Reading a nanobody's grip on an archaeal N-acetyltransferase, one mutation at a time

The target is an N-acetyltransferase from a Thermoprotei archaeon, and the sequence shown may be only one domain of it.

Target sequence: MFNNGIIMEYEVLHRPHLKKFLIRLAPGKYAYLGYDIKEGKLYIESTYTPPEFRGRGIARRLVLEAIKYAEENNLKIVSICSYAVRFFEKNPEYKRILAE

Starting nanobody, with residues counted straight along the chain rather than by an antibody numbering scheme: QVQLQESGGGLVQAGGSLRLSCAASGNTSNINQAGWYRQAPGKEREFVASIDTGGNTVYADSVKGRFTISRDNAKNTVYLQMNSLKPEDTAVYYCAVEDEVDYDDLTEDLYWGQGTQVTVSS

Every structure and every binding outcome below was computed, and none was measured in a laboratory.

Start with a small change in CDR3, the binder's longest loop: D to E at position 104. In the starting design, D104 only grazes the target's H17 and L18. Should I prioritize this mutation when choosing which binders to make? There is no particular reason to, as predicted binding is about the same. E104 finds no lasting contact of its own. Nearby, the binder's E98 gains a salt bridge with the target's R24, while E108 loses its hydrogen bond to the target's Y30. That gain and loss may roughly cancel. The starting design stays the reference.

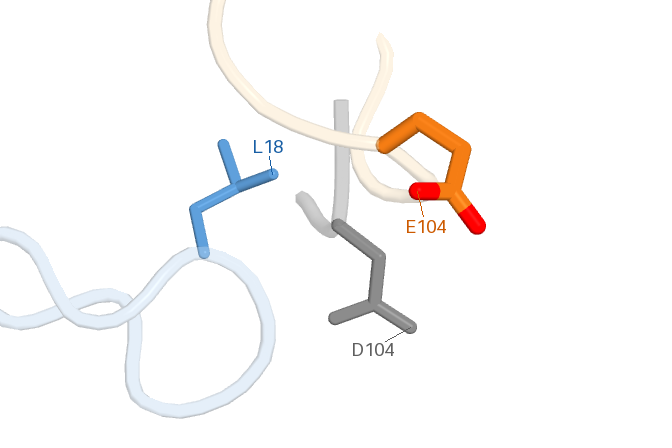
D104E in the predicted complex, with the old side chain in gray, the new one in orange and the target's L18 in blue; the old binder is laid onto the new pose. The close-ups each come from a single predicted structure, whose polar contacts are dashed; the text goes by what most predictions agree on, which may be fewer bonds.

Now take three mutations together: A to V at position 34 in CDR1, T to K at position 57 in CDR2, and V to S at position 97 in CDR3. Before the change, A34 and V97 lightly touch the target's P27, and T57 lightly touches its Y10. How does this variant bind compared with the best design so far? It is predicted to bind more weakly. The model does not settle on a clear placement for the new side chains, so the contacts cannot say why, or which mutation matters. The starting design is kept.

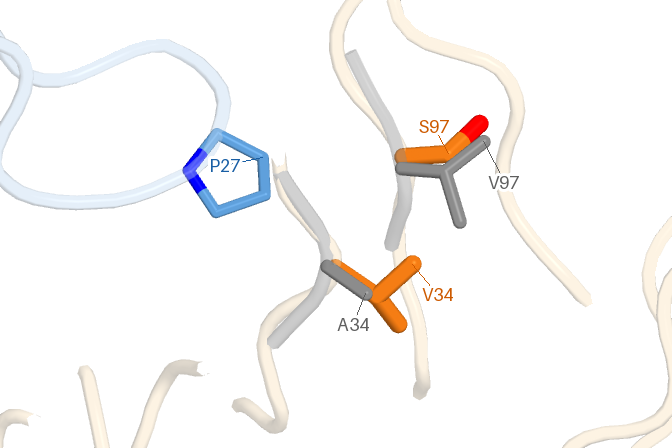
A34V and V97S, with the variant laid onto the earlier design's pose and the target's P27 drawn.

Next come N to T at position 32 and Q to I at position 33, both in CDR1, along with D to E at position 104 again. N32 hydrogen-bonds to the target's R24 and rests against it. The side chain of Q33 hydrogen-bonds to R24's backbone and lies against R24, A26 and P27. Is this variant expected to keep, gain or lose binding to the target? It is likely to gain, and by a large margin. T32 still rests against R24, and I33 now covers R24, L25, A26 and P27. E104 reaches H17, with a hydrogen bond from its own backbone. Some contacts made by the binder's N56, V58 and E108 disappear. Since D104E alone changed little, the CDR1 pair probably matters, perhaps because greasy isoleucine suits the nonpolar surface of L25, A26 and P27. This variant becomes the best design so far.

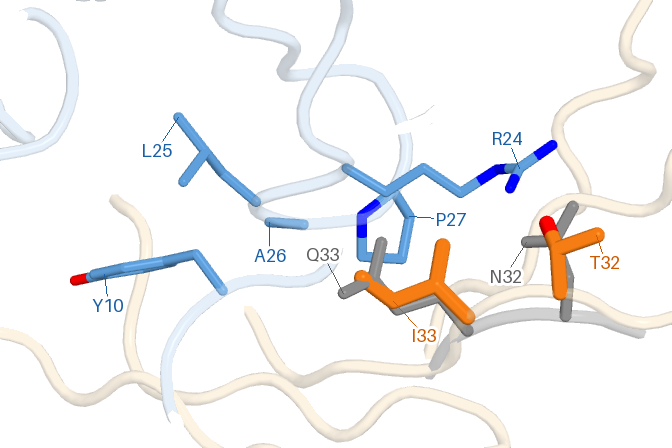
N32T and Q33I beside the target's Y10, R24, L25, A26 and P27.

Stay in CDR3 and consider Y to N at position 103. Y103 lies against the target's R15 and hydrogen-bonds to it through its own backbone. Is there any binding benefit from this mutation? The prediction shows no benefit and no harm. N103 still rests against R15, though the backbone hydrogen bond is gone. The contact that remains may be enough to hold things level. The best design so far is unchanged.

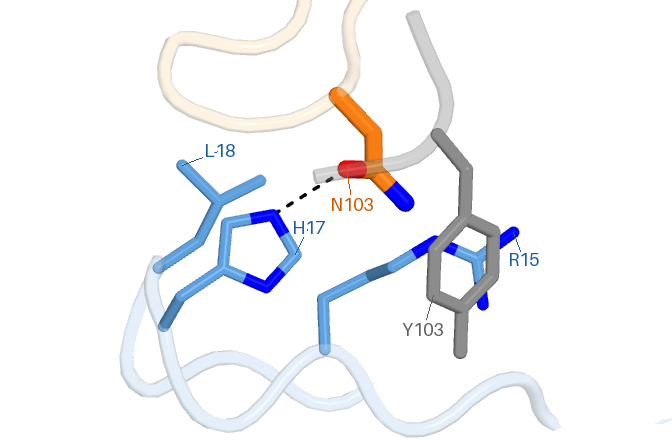
Y103N near the target's R15, H17 and L18, with the old binder laid onto the new pose.

What about trimming three side chains at once: I to V at position 33, E to D at position 98, and L to V at position 110? I33 covers the target's R24, L25, A26 and P27. E98 rests on P27 and hydrogen-bonds to G28's backbone and to Y30, and L110 rests on P27. Would you expect this to loosen the binder's hold on the target? Yes, the hold is predicted to loosen. V33 no longer reaches L25, and D98 loses its bond to Y30, while V110 still touches P27. The binder's N56 and E108 pick up contacts with E9 and Y30, but these do not make up the difference. The smaller side chains may simply cover less surface, though the three effects cannot be separated. The variant is set aside.

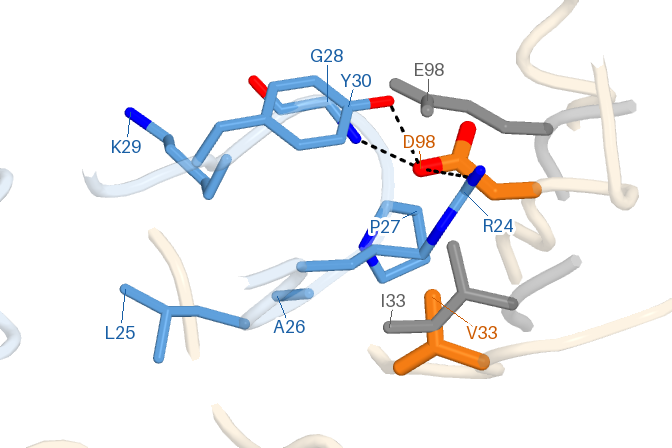
I33V and E98D beside the target's R24, L25, A26, P27, G28, K29 and Y30.

Consider another trio in CDR3: A to L at position 96, Y to N at position 103, and L to R at position 110. A96 and L110 both rest on the target's P27, and Y103 holds R15 as before. Should I prioritize this combination? No, deprioritize it, because predicted binding falls sharply. The model gives no trustworthy position for the new side chains. Y103N was neutral alone, so suspicion leans toward the other two. One possibility is that R110 puts a charge where a greasy side chain had met proline. The earlier best stands.

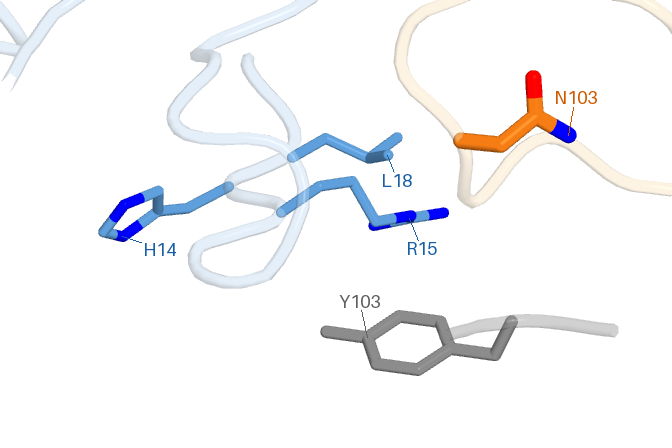
Y103N in the three-mutation variant, laid onto the earlier design's pose, with the target's H14, R15 and L18.

Now try T to Y at position 32, D to S at position 105, and E to W at position 108. T32 rests on the target's R24. D105, in CDR3, hydrogen-bonds to H17 through its backbone. E108, also in CDR3, forms a salt bridge with R24 and a hydrogen bond to Y30. How does this variant compare with the best design so far? It is predicted to bind far more weakly. Y32 still meets R24, and W108 lies against both R24 and Y30, but S105 only brushes L18. A likely factor is that tryptophan has no negative charge to pair with R24, although all three mutations arrived together. The reference does not move.

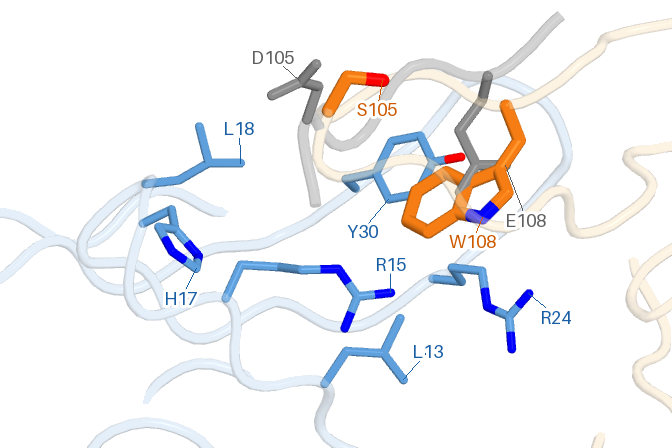
D105S and E108W with the target's L13, R15, H17, L18, R24 and Y30.

Here is a set that reaches across two loops: V to E at position 58 in CDR2, and L to I at position 106 and E to F at position 108 in CDR3. V58 rests on the target's F53, L106 on L18 and L22, and E108 pairs with R24 and Y30. Is this variant expected to keep, gain or lose binding? It is likely to lose a great deal. The new side chains have no dependable modelled placement. The set puts a charge beside F53 and removes one beside R24, and either could plausibly hurt. It is not carried forward.

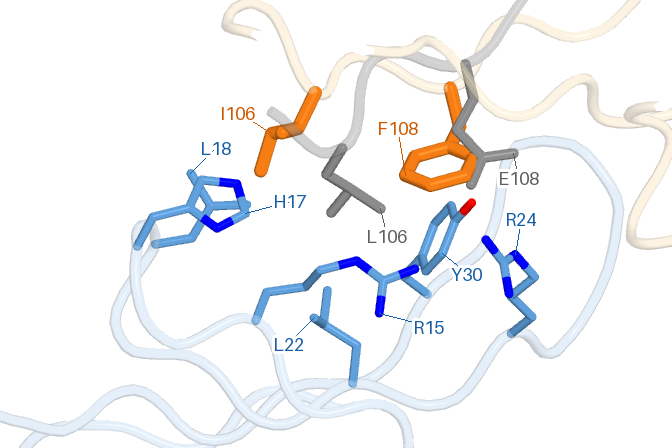
L106I and E108F, laid onto the earlier design's pose, with the target's R15, H17, L18, L22, R24 and Y30.

Return to CDR1 with T to L at position 32 and I to A at position 33, joined by Y to R at position 103. T32 touches the target's R24, I33 spans R24 to P27, and Y103 sits against R15. Is there any binding benefit? None; the set is predicted to be a serious liability. No reliable contacts can be read for the variant. Alanine is much smaller than isoleucine, and R103 would bring a positive charge toward positive R15, so there is more than one suspect. The same best design remains.

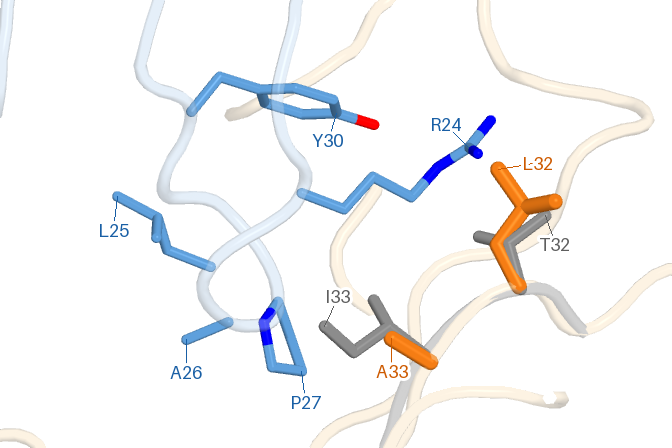
T32L and I33A, laid onto the earlier design's pose, with the target's R24, L25, A26, P27 and Y30.

Consider S to Y at position 50 in CDR2, with D to T at position 105 and L to S at position 110. The side chain of S50 hydrogen-bonds to the backbone of the target's L25, and S50 also lies against A26. D105 holds H17 through its backbone, and L110 rests on P27. Would you expect these mutations to loosen the hold? Yes, severely, according to the prediction. The new side chains cannot be placed with confidence. Tyrosine is far bulkier than serine and may not fit so close to the target, but the other two mutations could share the blame. Nothing is carried over.

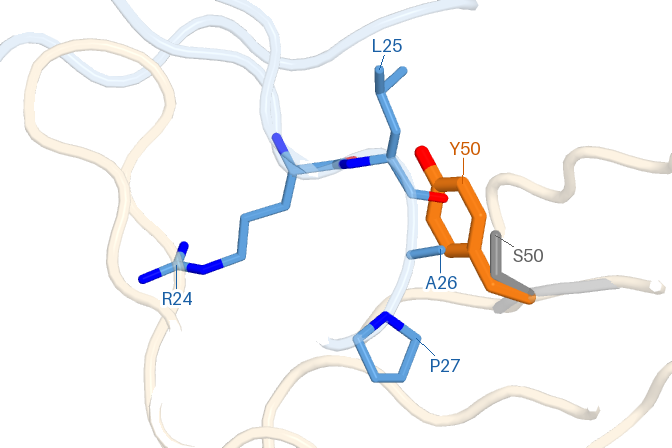
S50Y, laid onto the earlier design's pose, with the target's R24, L25, A26 and P27.

Now a single mutation in CDR2: V to Y at position 58, where V58 rests on the target's F53. Should I prioritize it? There is no particular reason, since predicted binding is about the same. Y58 does touch more of the target, meeting Y10 and L25 as well as F53, and the binder's D52 no longer sits close to the like-charged E11. Both changes look favorable, so the contacts do not explain why nothing is gained. V58 stays.

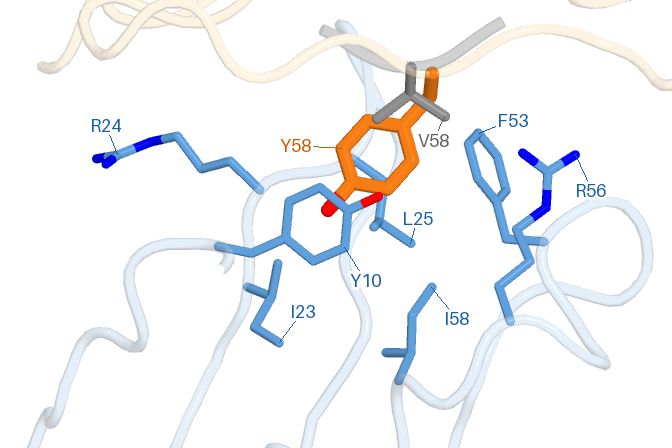
V58Y with the target's Y10, I23, R24, L25, F53, R56 and I58.

Another single mutation, this time in CDR3: L to F at position 106. L106 rests on the target's L18 and L22. How does this variant bind compared with the best design so far? It is predicted to bind much more tightly. F106 gives up L18 but lies against L13, R15, L22, R24 and Y30. The binder's Y103 and D105 also gain hydrogen bonds to R15 and H17. A broad aromatic ring probably suits this mix of greasy, aromatic and arginine side chains. Because the mutation stands alone, the credit is its own, and F106 joins the best design so far.

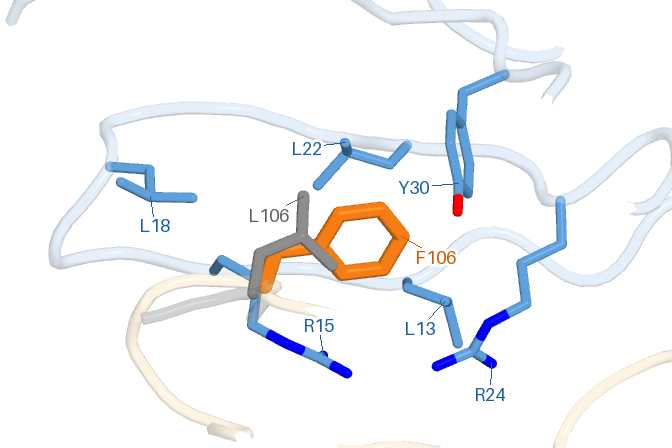
L106F with the target's L13, R15, L18, L22, R24 and Y30.

Go back to CDR2 for N to I at position 56. N56 merely skims the target's E9 and E11. Is this variant expected to keep, gain or lose binding? It is likely to keep it, with no real change. I56 now rests on Y10 and E11. A greasy side chain next to acidic E11 may gain little from the extra contact. The reference keeps N56.

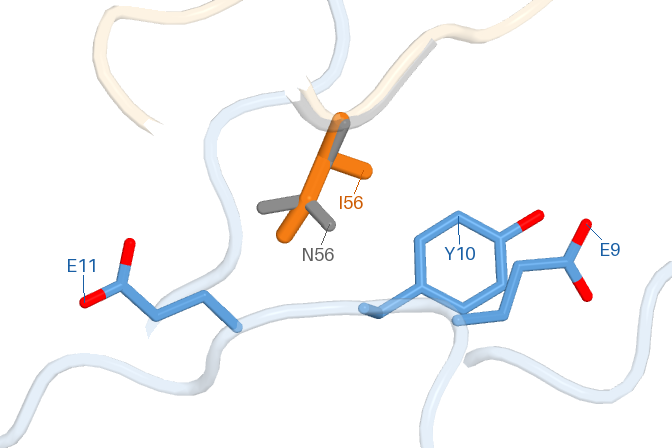
N56I with the target's E9, Y10 and E11.

Three CDR3 mutations follow: E to D at position 98, T to I at position 107, and E to Q at position 108. E98 rests on the target's P27 and Y30 and hydrogen-bonds to G28's backbone and to Y30. T107 has no steady contact, and E108 forms a salt bridge with R24. Is there any binding benefit? Yes, a plain one is predicted. D98 keeps both hydrogen bonds and its contact with P27. I107 still touches nothing steadily. Q108 trades the salt bridge for a hydrogen bond to R24 and now rests on Y30, which may offset the lost charge. No single mutation can claim the gain, and all three are carried forward.

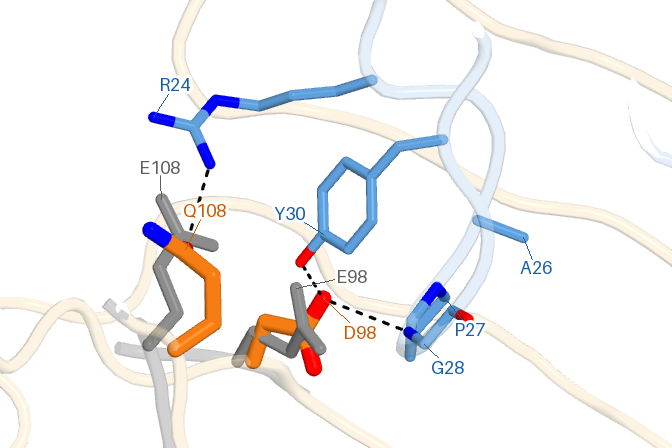
E98D and E108Q with the target's R24, A26, P27, G28 and Y30.

Suppose acids go in at two greasy positions, V to E at position 58 and F to E at position 106, with V to Y at position 97. V58 rests on the target's F53, V97 grazes P27, and F106 covers L13, R15, L22, R24 and Y30. Would you expect this to loosen the hold? Yes, drastically, in the prediction. The new side chains have no clear modelled position. Glutamate cannot replace phenylalanine's aromatic surface, a likely part of the loss, though not a proven one. F106 remains.

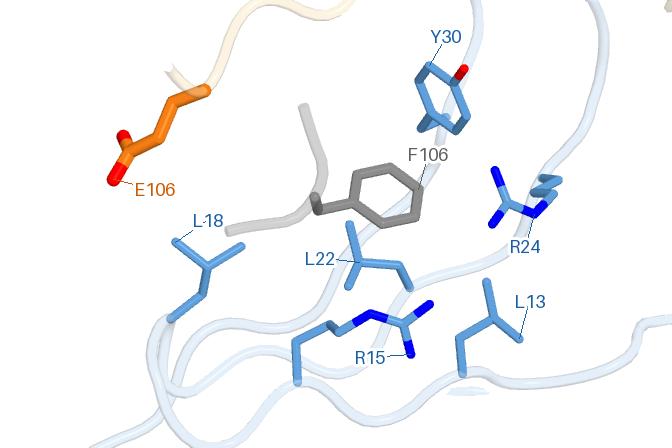
F106E, laid onto the earlier design's pose, with the target's L13, R15, L18, L22, R24 and Y30.

What if three side chains grow: N to K at position 56, D to Y at position 105, and L to W at position 110? N56 skims the target's E9 and E11, D105 lightly touches H17 and L18, and L110 rests on P27. Should I prioritize this one? No, deprioritize it; binding is predicted to fall. Yet the new residues touch more: K56 meets E9 and Y10, Y105 meets H17, and W110 meets P27 and G28. Elsewhere the binder's E100 loses its salt bridge with R15, and that lost charge pairing may outweigh the added contact. The best design so far holds.

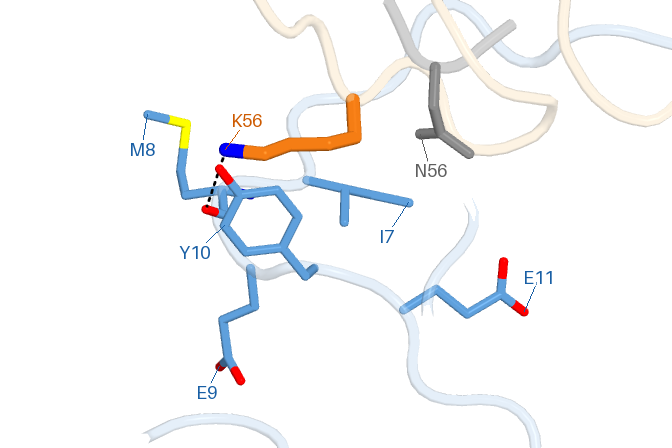
N56K with the target's I7, M8, E9, Y10 and E11.

Take T to Q at position 32, S to I at position 50, and Q to M at position 108. T32 and Q108 each hydrogen-bond to the target's R24, and Q108 also rests on Y30. S50's side chain bonds to L25's backbone. How does the variant compare? It is predicted to bind far more weakly. Its side chains are not placed reliably. Isoleucine and methionine cannot make the side-chain hydrogen bonds that S50 and Q108 made, which may be part of the problem. The three are dropped.

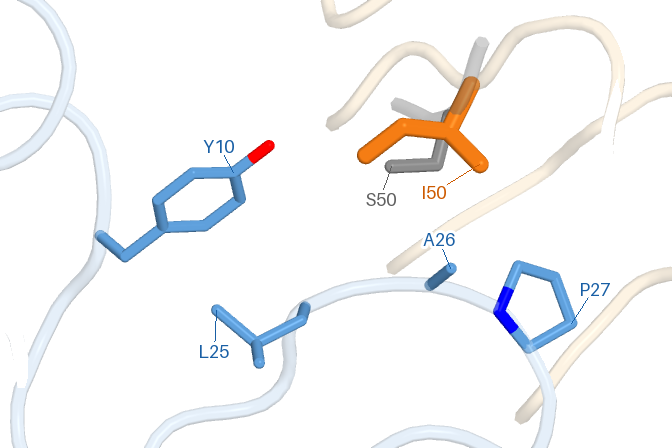
S50I with the target's Y10, L25, A26 and P27.

Now Y to L at position 59, at the end of CDR2. Y59 hydrogen-bonds to the target's R56 through its own backbone. Is this variant expected to keep, gain or lose binding? It is likely to keep it. L59 makes the same backbone bond, which does not depend on the side chain, so the swap probably costs little. Y59 stays in the reference.

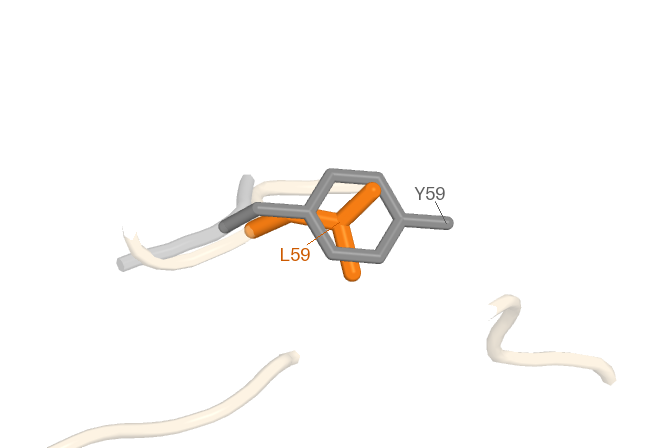
Y59L, where no target residue is close enough to be drawn.

Consider V to L at position 58, A to G at position 96, and E to Q at position 100. V58 rests on the target's F53, A96 on P27, and E100 forms salt bridges with R15 and R24. Is there any binding benefit? None; a plain loss is predicted. L58 reaches Y10 and L25 as well as F53, but G96 barely meets P27 and Q100 keeps only a hydrogen bond to R24. Other contacts shift too, including the loss of the binder's D61 salt bridge with R56. Glutamine carries no charge, so the weaker pairing with the two arginines may matter most, though the mutations are not separated. The variant is not adopted.

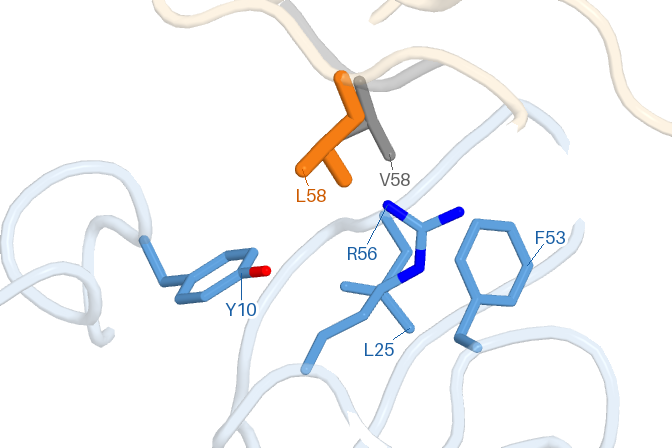
V58L with the target's Y10, L25, F53 and R56.

The best design overall is therefore the one carrying N32T, Q33I, E98D, D104E, L106F, T107I and E108Q, and it is predicted to bind far better than the starting nanobody.

Final sequence: QVQLQESGGGLVQAGGSLRLSCAASGNTSNITIAGWYRQAPGKEREFVASIDTGGNTVYADSVKGRFTISRDNAKNTVYLQMNSLKPEDTAVYYCAVDDEVDYEDFIQDLYWGQGTQVTVSS

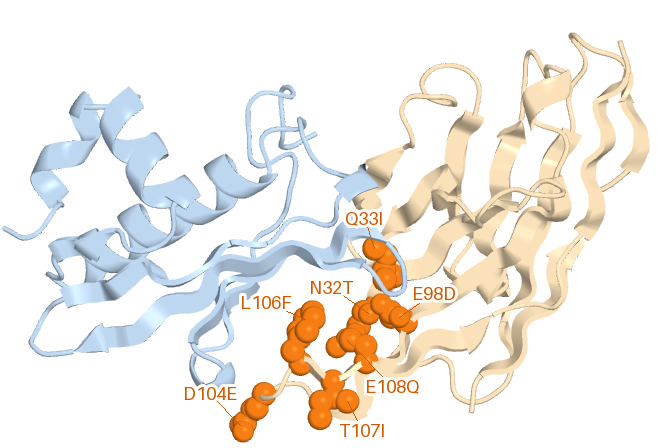
The whole final complex, with the target in pale blue, the binder in pale orange and the side chains that differ from the start as orange spheres.

What do the predictions favor against this target? Above all, a broad aromatic side chain at position 106, set against the target's L13, R15, L22, R24 and Y30. This is the clearest lesson, because L106F was tried alone. At position 33 they favor a full-sized greasy residue along R24 to P27: isoleucine arrived with a large gain, and the sets that shrank it to valine or alanine lost ground.

The target's arginines want polar or acidic partners. T32 and Q108 serve R24, and E100 pairs with both R15 and R24. Every set that put a greasy or aromatic residue at position 108 did much worse. An acid at position 98 suits G28 and Y30, and the small S50 suits L25 and A26. Modest greasy residues at 96 and 110 rest on P27, and no replacement tried there came with a gain.

Some positions look forgiving. Y103N, V58Y, N56I and Y59L each changed little when tried alone, so extra contact by itself is no promise of tighter predicted binding. What to avoid, with the caution that these came in groups, is an acid at 58 or 106, a bulky residue at 50, and the loss of the negative charge at 100.